# Minibinder variants against a carrier domain-containing protein

The starting design was a 94-residue minibinder that laid two helices against a mostly helical site on a carrier domain-containing protein from Enterobacterales. All structures and changes in binding described here were predicted by computation, and none was measured.

Target sequence, which may be one domain of the protein: MSENLDHFLRSLIDKLTDYDIAELNHDTPLEALELVSLDFVTIKVEAKTVLGIDIDLNALAQSQAETYGDLIRYLQKNVFQGE

Starting design: SIVRKVKKGNKDLVLRIEQEGGDWVLHVNFEAKNDKKAFNAMRDFLNQTAFDGDDVDMVAKADDKTGHDTIKANITLKKKSDAIHMMELLMAYA

Computed backbone of the complex, before any changes:
């Protein structure tokens, strides 16, 4: 189950951005979060440390994920290994 | 300028932050001695720091005869705090 992934990402987005995470849902555009390259690198390093997963940021960019829900689904399918 | 050095086993990482014009540049010098996994991991990490079009110049050289593989990279950032943050991320990843 990937409930840990959603909690992890919400916590990081809260720390990295001024976005109101109470309004964060699967339809939220990723552009609305205003994440920059440094934020994505931070997410990659923290995901490795906390979750033991190594996010490939170039593959993520090529995935054409546009919403927070797309990001969750991408990571569940391609990184988390669906245990 | 800010300088940090990490030496751990067969890995040697030297990081330097300097202001160059209106930008802050993080200079990365990495060497792996007989450790291709560490070399490949650092090369791949640095390639991913240019995810959103940031200005990263990198030269990675593998030398199978000596086993001394090196990476030199320059990461250009707008703010000093961002350069320091990237430096800390590199130290944590290495």
């Amino acid at each position: 189950m990937s409930e840990n992934l959603d909690h992890f990402l919400r916590s990081l987005i809260d720390k990295l951005t001024d976005y109101d995470i109470a309004e964060l849902n699967h339809d939220t555009p990723l552009e609305a979060l205003e994440l920059v390259s440094l934020d994505f690198v931070t997410i990659k390093v923290e995901a490795k440390t906390v979750l033991g997963i190594d996010i490939d940021l170039n593959a993520l960019a090529q995935s054409q994920a546009e919403t927070y829900g797309d990001l969750i689904r991408y990571l569940q399918k391609n990184v988390f290994q669906g245990e | 300028s800010i300088v940090r050095k990490v030496k751990k086993g067969n890995k040697d990482l030297v990081l330097r932050i300097e202001q160059e014009g209106g930008d802050w540049v993080l200079h990365v010098n990495f060497e792996a001695k007989n450790d291709k996994k560490a070399f490949n991991a650092m090369r791949d990490f640095l390639n991913q720091t240019a995810f959103d079009g940031d200005d990263v110049d990198m030269v990675a050289k593998a030398d199978d005869k000596t086993g001394h593989d090196t990476i030199k990279a320059n990461i250009t950032l707008k703010k000093k705090s961002d350069a320091i943050h990237m430096m800390e991320l590199l130290m944590a990843y290495a």

On binder helix 1, F45 lay against target V41, K44 and V45. Binder Q48 sat among target K44, D56 and L57, with hydrogen bonds to K44 and the backbone of L57. Further along, F51 met target F40, L57 and A61, and D52 touched target S37. From helix 2, binder D82, H85, M86 and L89 together covered a largely nonpolar strip made of target L38, V41, T42 and V45.

## Helix 2 and the nonpolar strip

Round 1 changed L to R at position 89 of the binder, and computed binding went far down. The leucine had rested on target V41, T42 and V45, whereas the arginine variant could not be placed reliably on the target. A long, charged side chain probably suited the two valines poorly, since they offer nothing to replace the water around a buried charge.

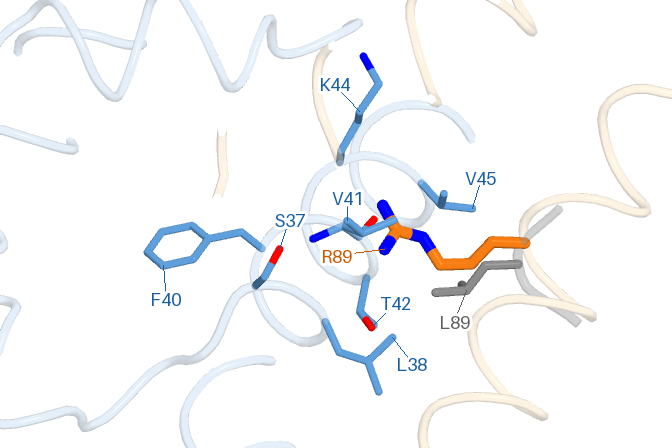
L to R at position 89 is laid onto the earlier design's pose, with the old side chain in gray, the new one in orange and target residues, including V41, T42 and V45, in blue. Each close-up shows one of several predicted models, with close polar atoms joined by dashes; a bond that most other predictions lack is treated as absent in the text.

Round 2 tried M to Q at position 86, and the variant was expected to be a weaker binder than the starting design. Methionine had lain against target L38 and V41. No dependable pose emerged with glutamine, which has a similar reach but ends in a polar amide, a plausible mismatch for those hydrocarbon side chains.

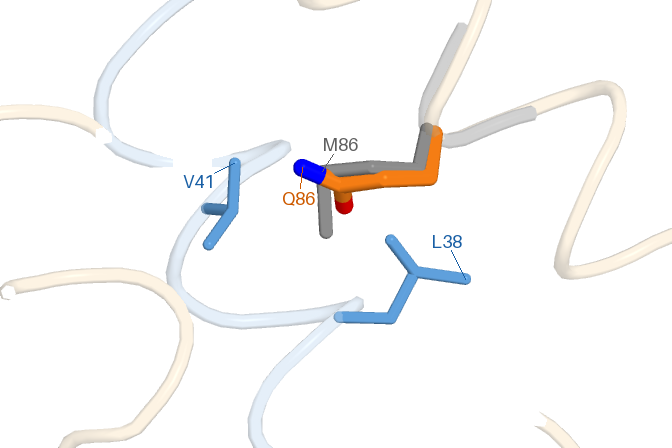
M to Q at position 86 is shown beside target L38 and V41.

In round 3, D to Y at position 82 made the design less likely to bind, by the model. The aspartate had touched target L38. An aromatic ring might seem a better partner for leucine, but the variant's placement was uncertain, and the contacts did not explain the loss.

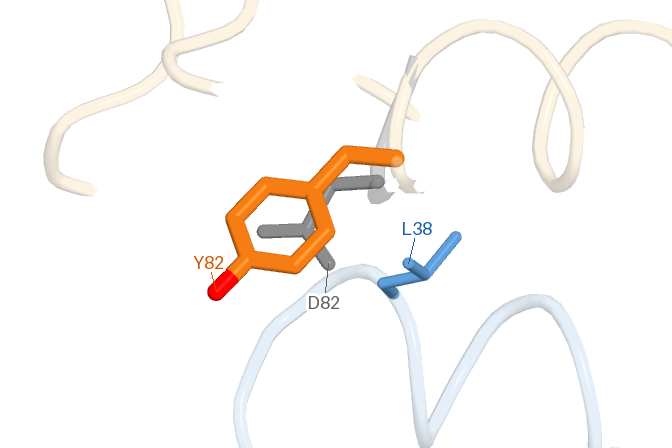
D to Y at position 82 is shown next to target L38.

Round 4 changed H to W at position 85, and computed binding went down. Histidine had sat against target L38 and T42, and the model found no convincing arrangement with tryptophan. The larger double ring may have been hard to accommodate there.

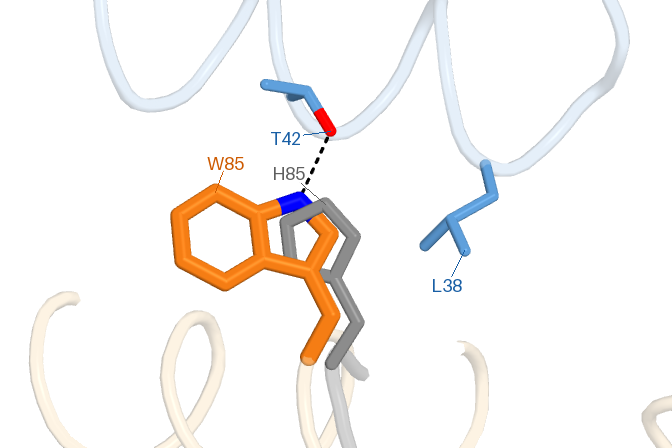
H to W at position 85 is drawn with target L38 and T42.

## Helix 1 near target K44 and L57

Round 5 tested Q to W at position 48, giving what was expected to be a weaker binder. Glutamine had combined packing against target K44, D56 and L57 with hydrogen bonds to K44 and the L57 backbone. Its amide can both donate and accept such bonds, a role tryptophan probably could not take over, though the variant had no reliable pose to inspect.

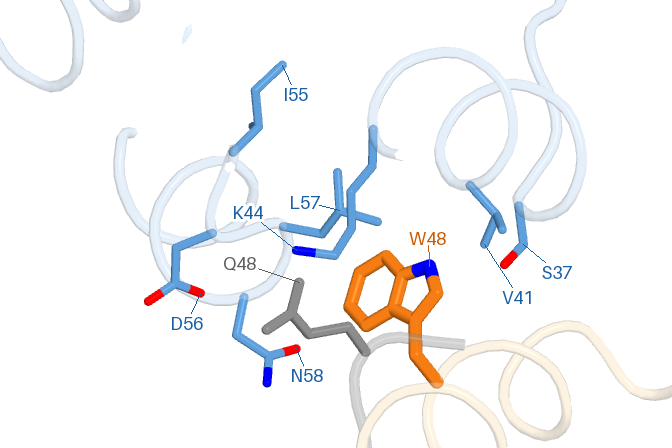
Q to W at position 48 appears among target residues including K44, D56 and L57.

Round 6 tried Q to Y at position 48, and computed binding went down relative to the starting design. This complex was also too uncertain to read. Tyrosine does carry a hydrogen-bonding hydroxyl, but at the end of a rigid ring, so the two mutations together suggested that the site preferred a slim, flexible polar side chain.

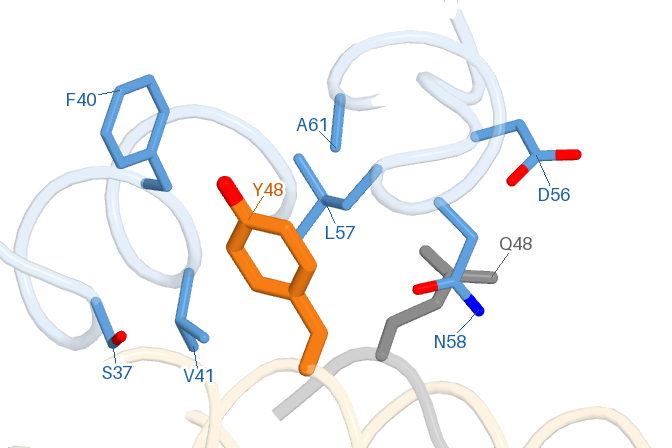
Q to Y at position 48 appears with target residues including F40, D56 and L57.

## Helix 2 at the target valines

In round 7, L to F at position 89 left the design far less likely to bind, by the model. Leucine's fit against target V41, T42 and V45 gave way to an unresolved pose. Because phenylalanine is also nonpolar, hydrophobicity alone was apparently insufficient, and size or shape mattered too. The starting design remained the running best.

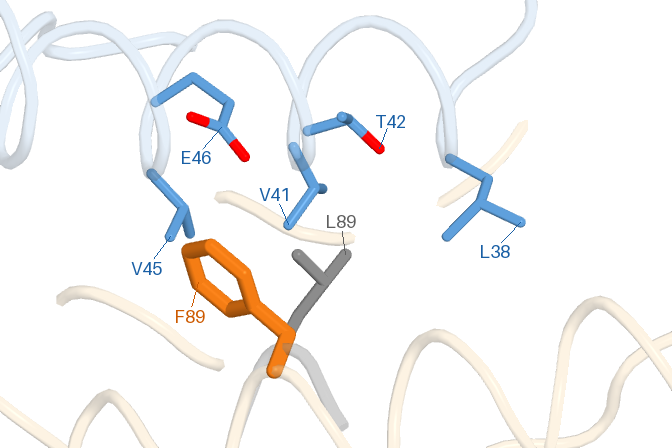
L to F at position 89 is overlaid on the earlier design's pose, near target V41, T42 and V45.

## The loop near target S37 and L38

Round 8 changed D to I at position 54 of the binder, and the result was expected to be a stronger binder. In this loop, aspartate had only grazed target S37, while isoleucine settled against both S37 and L38. Replacing a charge with a nonpolar group beside the target leucine probably helped. Elsewhere, the backbone of binder D52 gained a hydrogen bond to target S37, although binder Q48 lost its packing against target K44 and L57, and binder F51 left target F40. This variant became the running best.

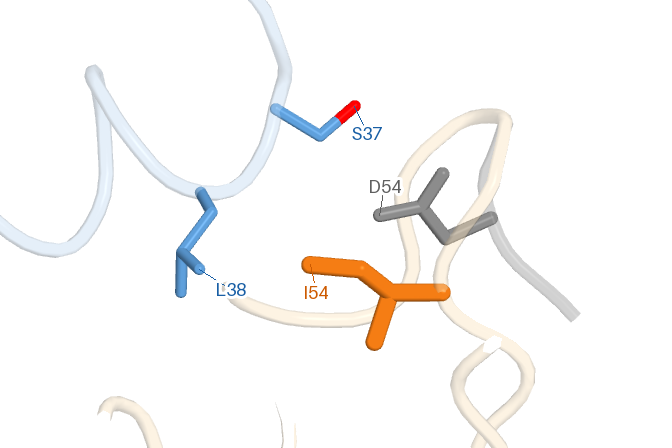
D to I at position 54 is shown with target S37 and L38.

## The end of helix 2 near target K48 and D54

Round 9 made the mutation Y to G at position 93, and computed binding went down sharply. In the running best, the tyrosine leaned on target K48 and formed a hydrogen bond to target D54. The glycine variant could not be positioned with confidence. Glycine removes the whole side chain and tends to destabilize helices, and either effect could have contributed.

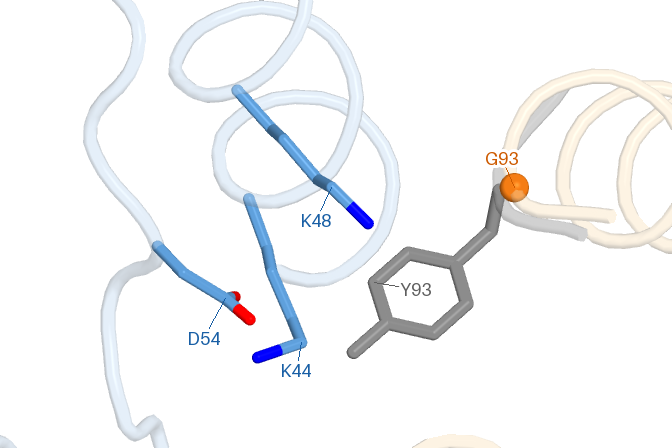
Y to G at position 93 is laid onto the earlier design's pose, with target K44, K48 and D54.

With Y to F at position 93 in round 10, the design was less likely to bind, by the model. Phenylalanine lacks the hydroxyl that had reached target D54, and it kept no consistent contact with the target. The hydroxyl may have helped hold the ring in place, while the milder loss than with glycine suggested some value in the remaining side chain.

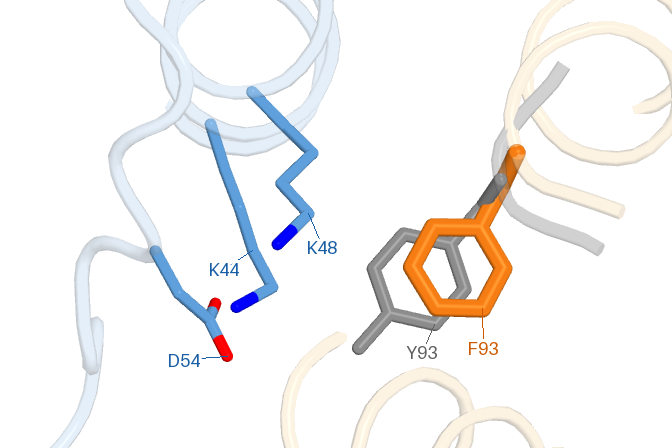
Y to F at position 93 is drawn beside target K44, K48 and D54.

## Both helices around target V45

Round 11 changed F to L at position 45, and computed binding went up by a large margin. On helix 1, phenylalanine had contacted target V41, K44 and V45, and leucine kept K44 and V45. Binder Q48 regained its packing against target K44 and L57, binder F51 traded target S37 for N58, and binder Y93 lost its hydrogen bond to target D54. The smaller side chain may have let helix 1 seat more comfortably. L45 was carried forward with I54 in the running best.

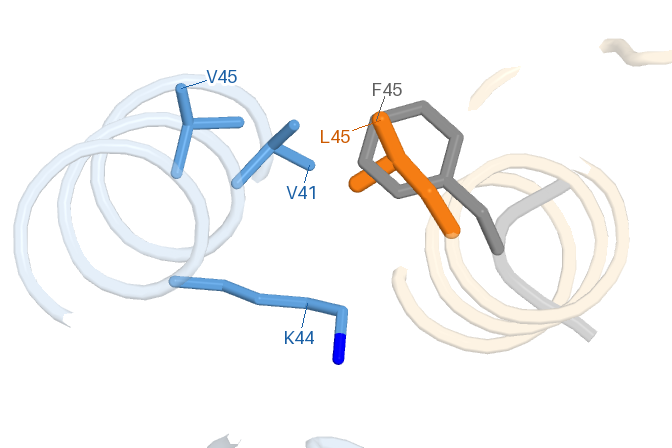
F to L at position 45 is shown against target V41, K44 and V45.

Round 12 tried Y to Q at position 93, and the variant was expected to be a much weaker binder. Tyrosine now rested on target V45 and K48, which glutamine merely brushed. Since the hydrogen bond to target D54 was already absent, the loss pointed to the ring's packing surface. Taken with the glycine and phenylalanine variants, it suggested that neither a ring nor a polar tip alone could replace tyrosine.

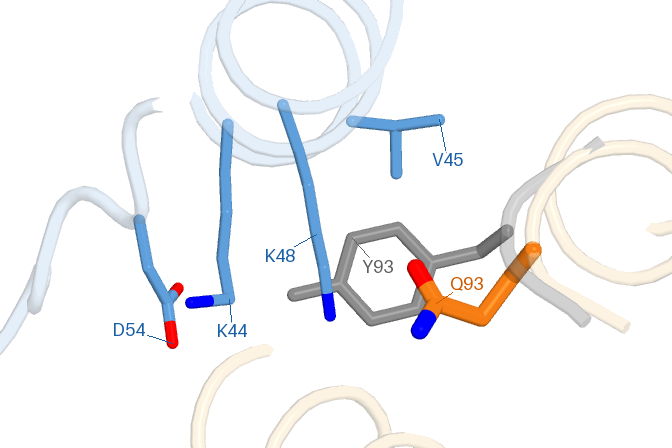
Y to Q at position 93 is shown with target K44, V45, K48 and D54.

## The end of helix 1 and the adjoining loop

In round 13, F to Q at position 51 left computed binding about the same. Both side chains lay against target N58, a polar residue that apparently had no particular need for an aromatic partner. The running best kept F51.

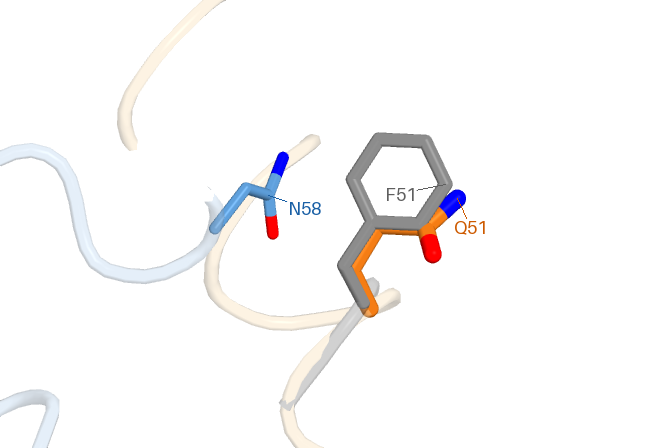
F to Q at position 51 is drawn next to target N58.

Round 14 changed I to V at position 54, making the design far less likely to bind, by the model. Isoleucine had reached target S37 and L38, but valine, one carbon smaller, only skimmed S37. Binder T49 also lost contact with target V41, and binder F51 shifted from target N58 to S37. As with the original aspartate, the side chain seemed too short to hold the loop against the target.

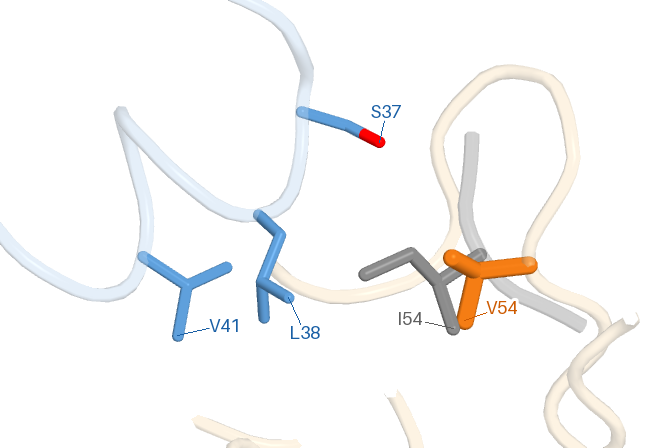
I to V at position 54 appears with target S37, L38 and V41.

Round 15 tested D to L at position 52, and computed binding went up. Leucine kept both the packing against target S37 and the backbone hydrogen bond to it, and it added contact with target F40. The gain plausibly came from offering that aromatic ring a nonpolar neighbour in place of a carboxylate. L52 joined L45 and I54 in the running best.

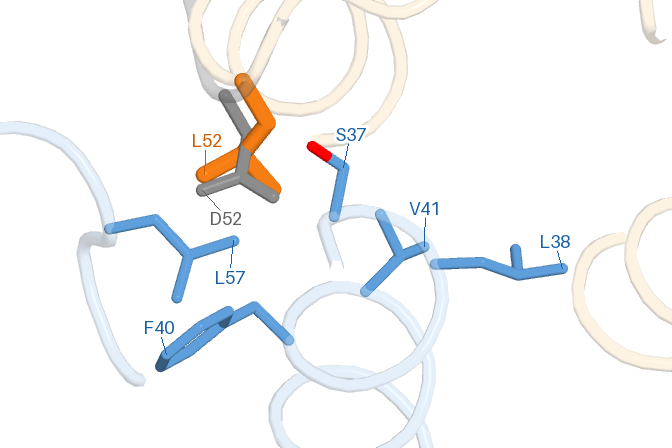
D to L at position 52 is shown among target residues including S37 and F40.

## Helix 2 at target V41, T42 and V45

Round 16 changed L to I at position 89, and the variant was expected to be a far weaker binder. Isoleucine retained target V41, T42 and V45 and even added L38, while binder L52 lost its contact with target F40. The local contacts did not explain so large a drop. Isoleucine branches closer to the backbone, which may have altered how the helix sat, consistent with the preference for leucine's shape suggested by arginine and phenylalanine. L89 was kept.

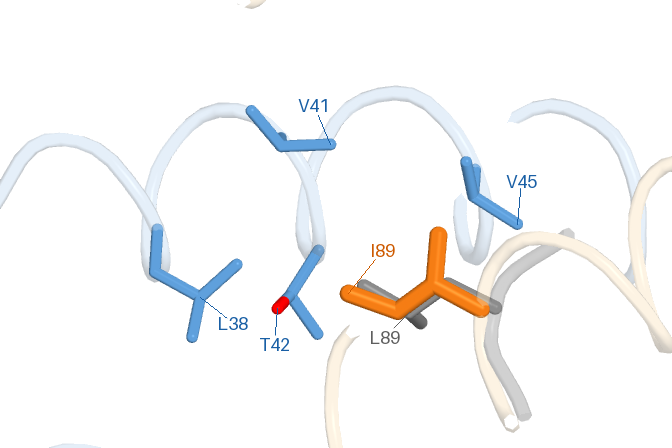
L to I at position 89 is drawn with target L38, V41, T42 and V45.

## The whole interface

The best design overall came from round 15 and was expected to be a far stronger binder than the start, with a confidently predicted interface. It carried F to L at position 45, D to L at position 52 and D to I at position 54.

Final design: SIVRKVKKGNKDLVLRIEQEGGDWVLHVNFEAKNDKKAFNAMRDLLNQTAFLGIDVDMVAKADDKTGHDTIKANITLKKKSDAIHMMELLMAYA

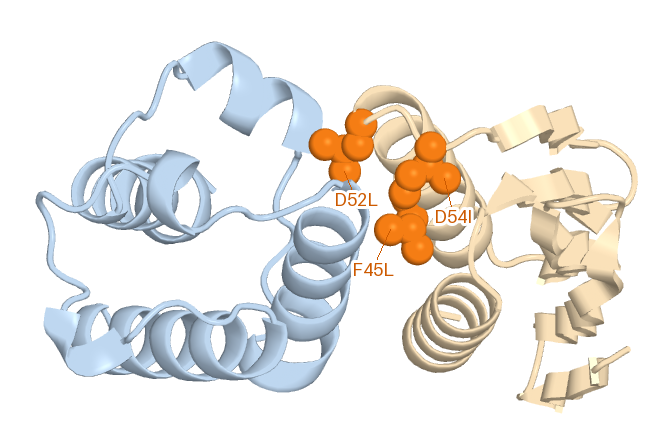
The whole final complex is shown with the target in pale blue, the binder in pale orange and the side chains that differ from the start as orange spheres.

The predictions favored closely fitted aliphatic side chains on this target's helical face. On helix 1 and the loop, that meant leucine at binder position 45 against target K44 and V45, leucine at 52 against target S37 and F40, and isoleucine at 54 beside target S37. On helix 2, it meant methionine at 86 against target L38 and V41, and leucine specifically at 89 against target V41, T42 and V45.

Around that core, the predictions favored keeping binder Q48 for its hydrogen bonds to target K44 and the L57 backbone, and binder Y93 over target V45 and K48. Binder D82 and H85, both beside target L38, fared better than bulkier aromatic replacements, and H85 formed a hydrogen bond to target T42 in the final design. Position 51 accepted either phenylalanine or glutamine. The changes to avoid, by the model, were large rings at binder positions 45, 48, 82, 85 and 89, charged or polar groups at 52, 54, 86 and 89, loss of the tyrosine at 93, and even small departures in length at 54 or branching at 89.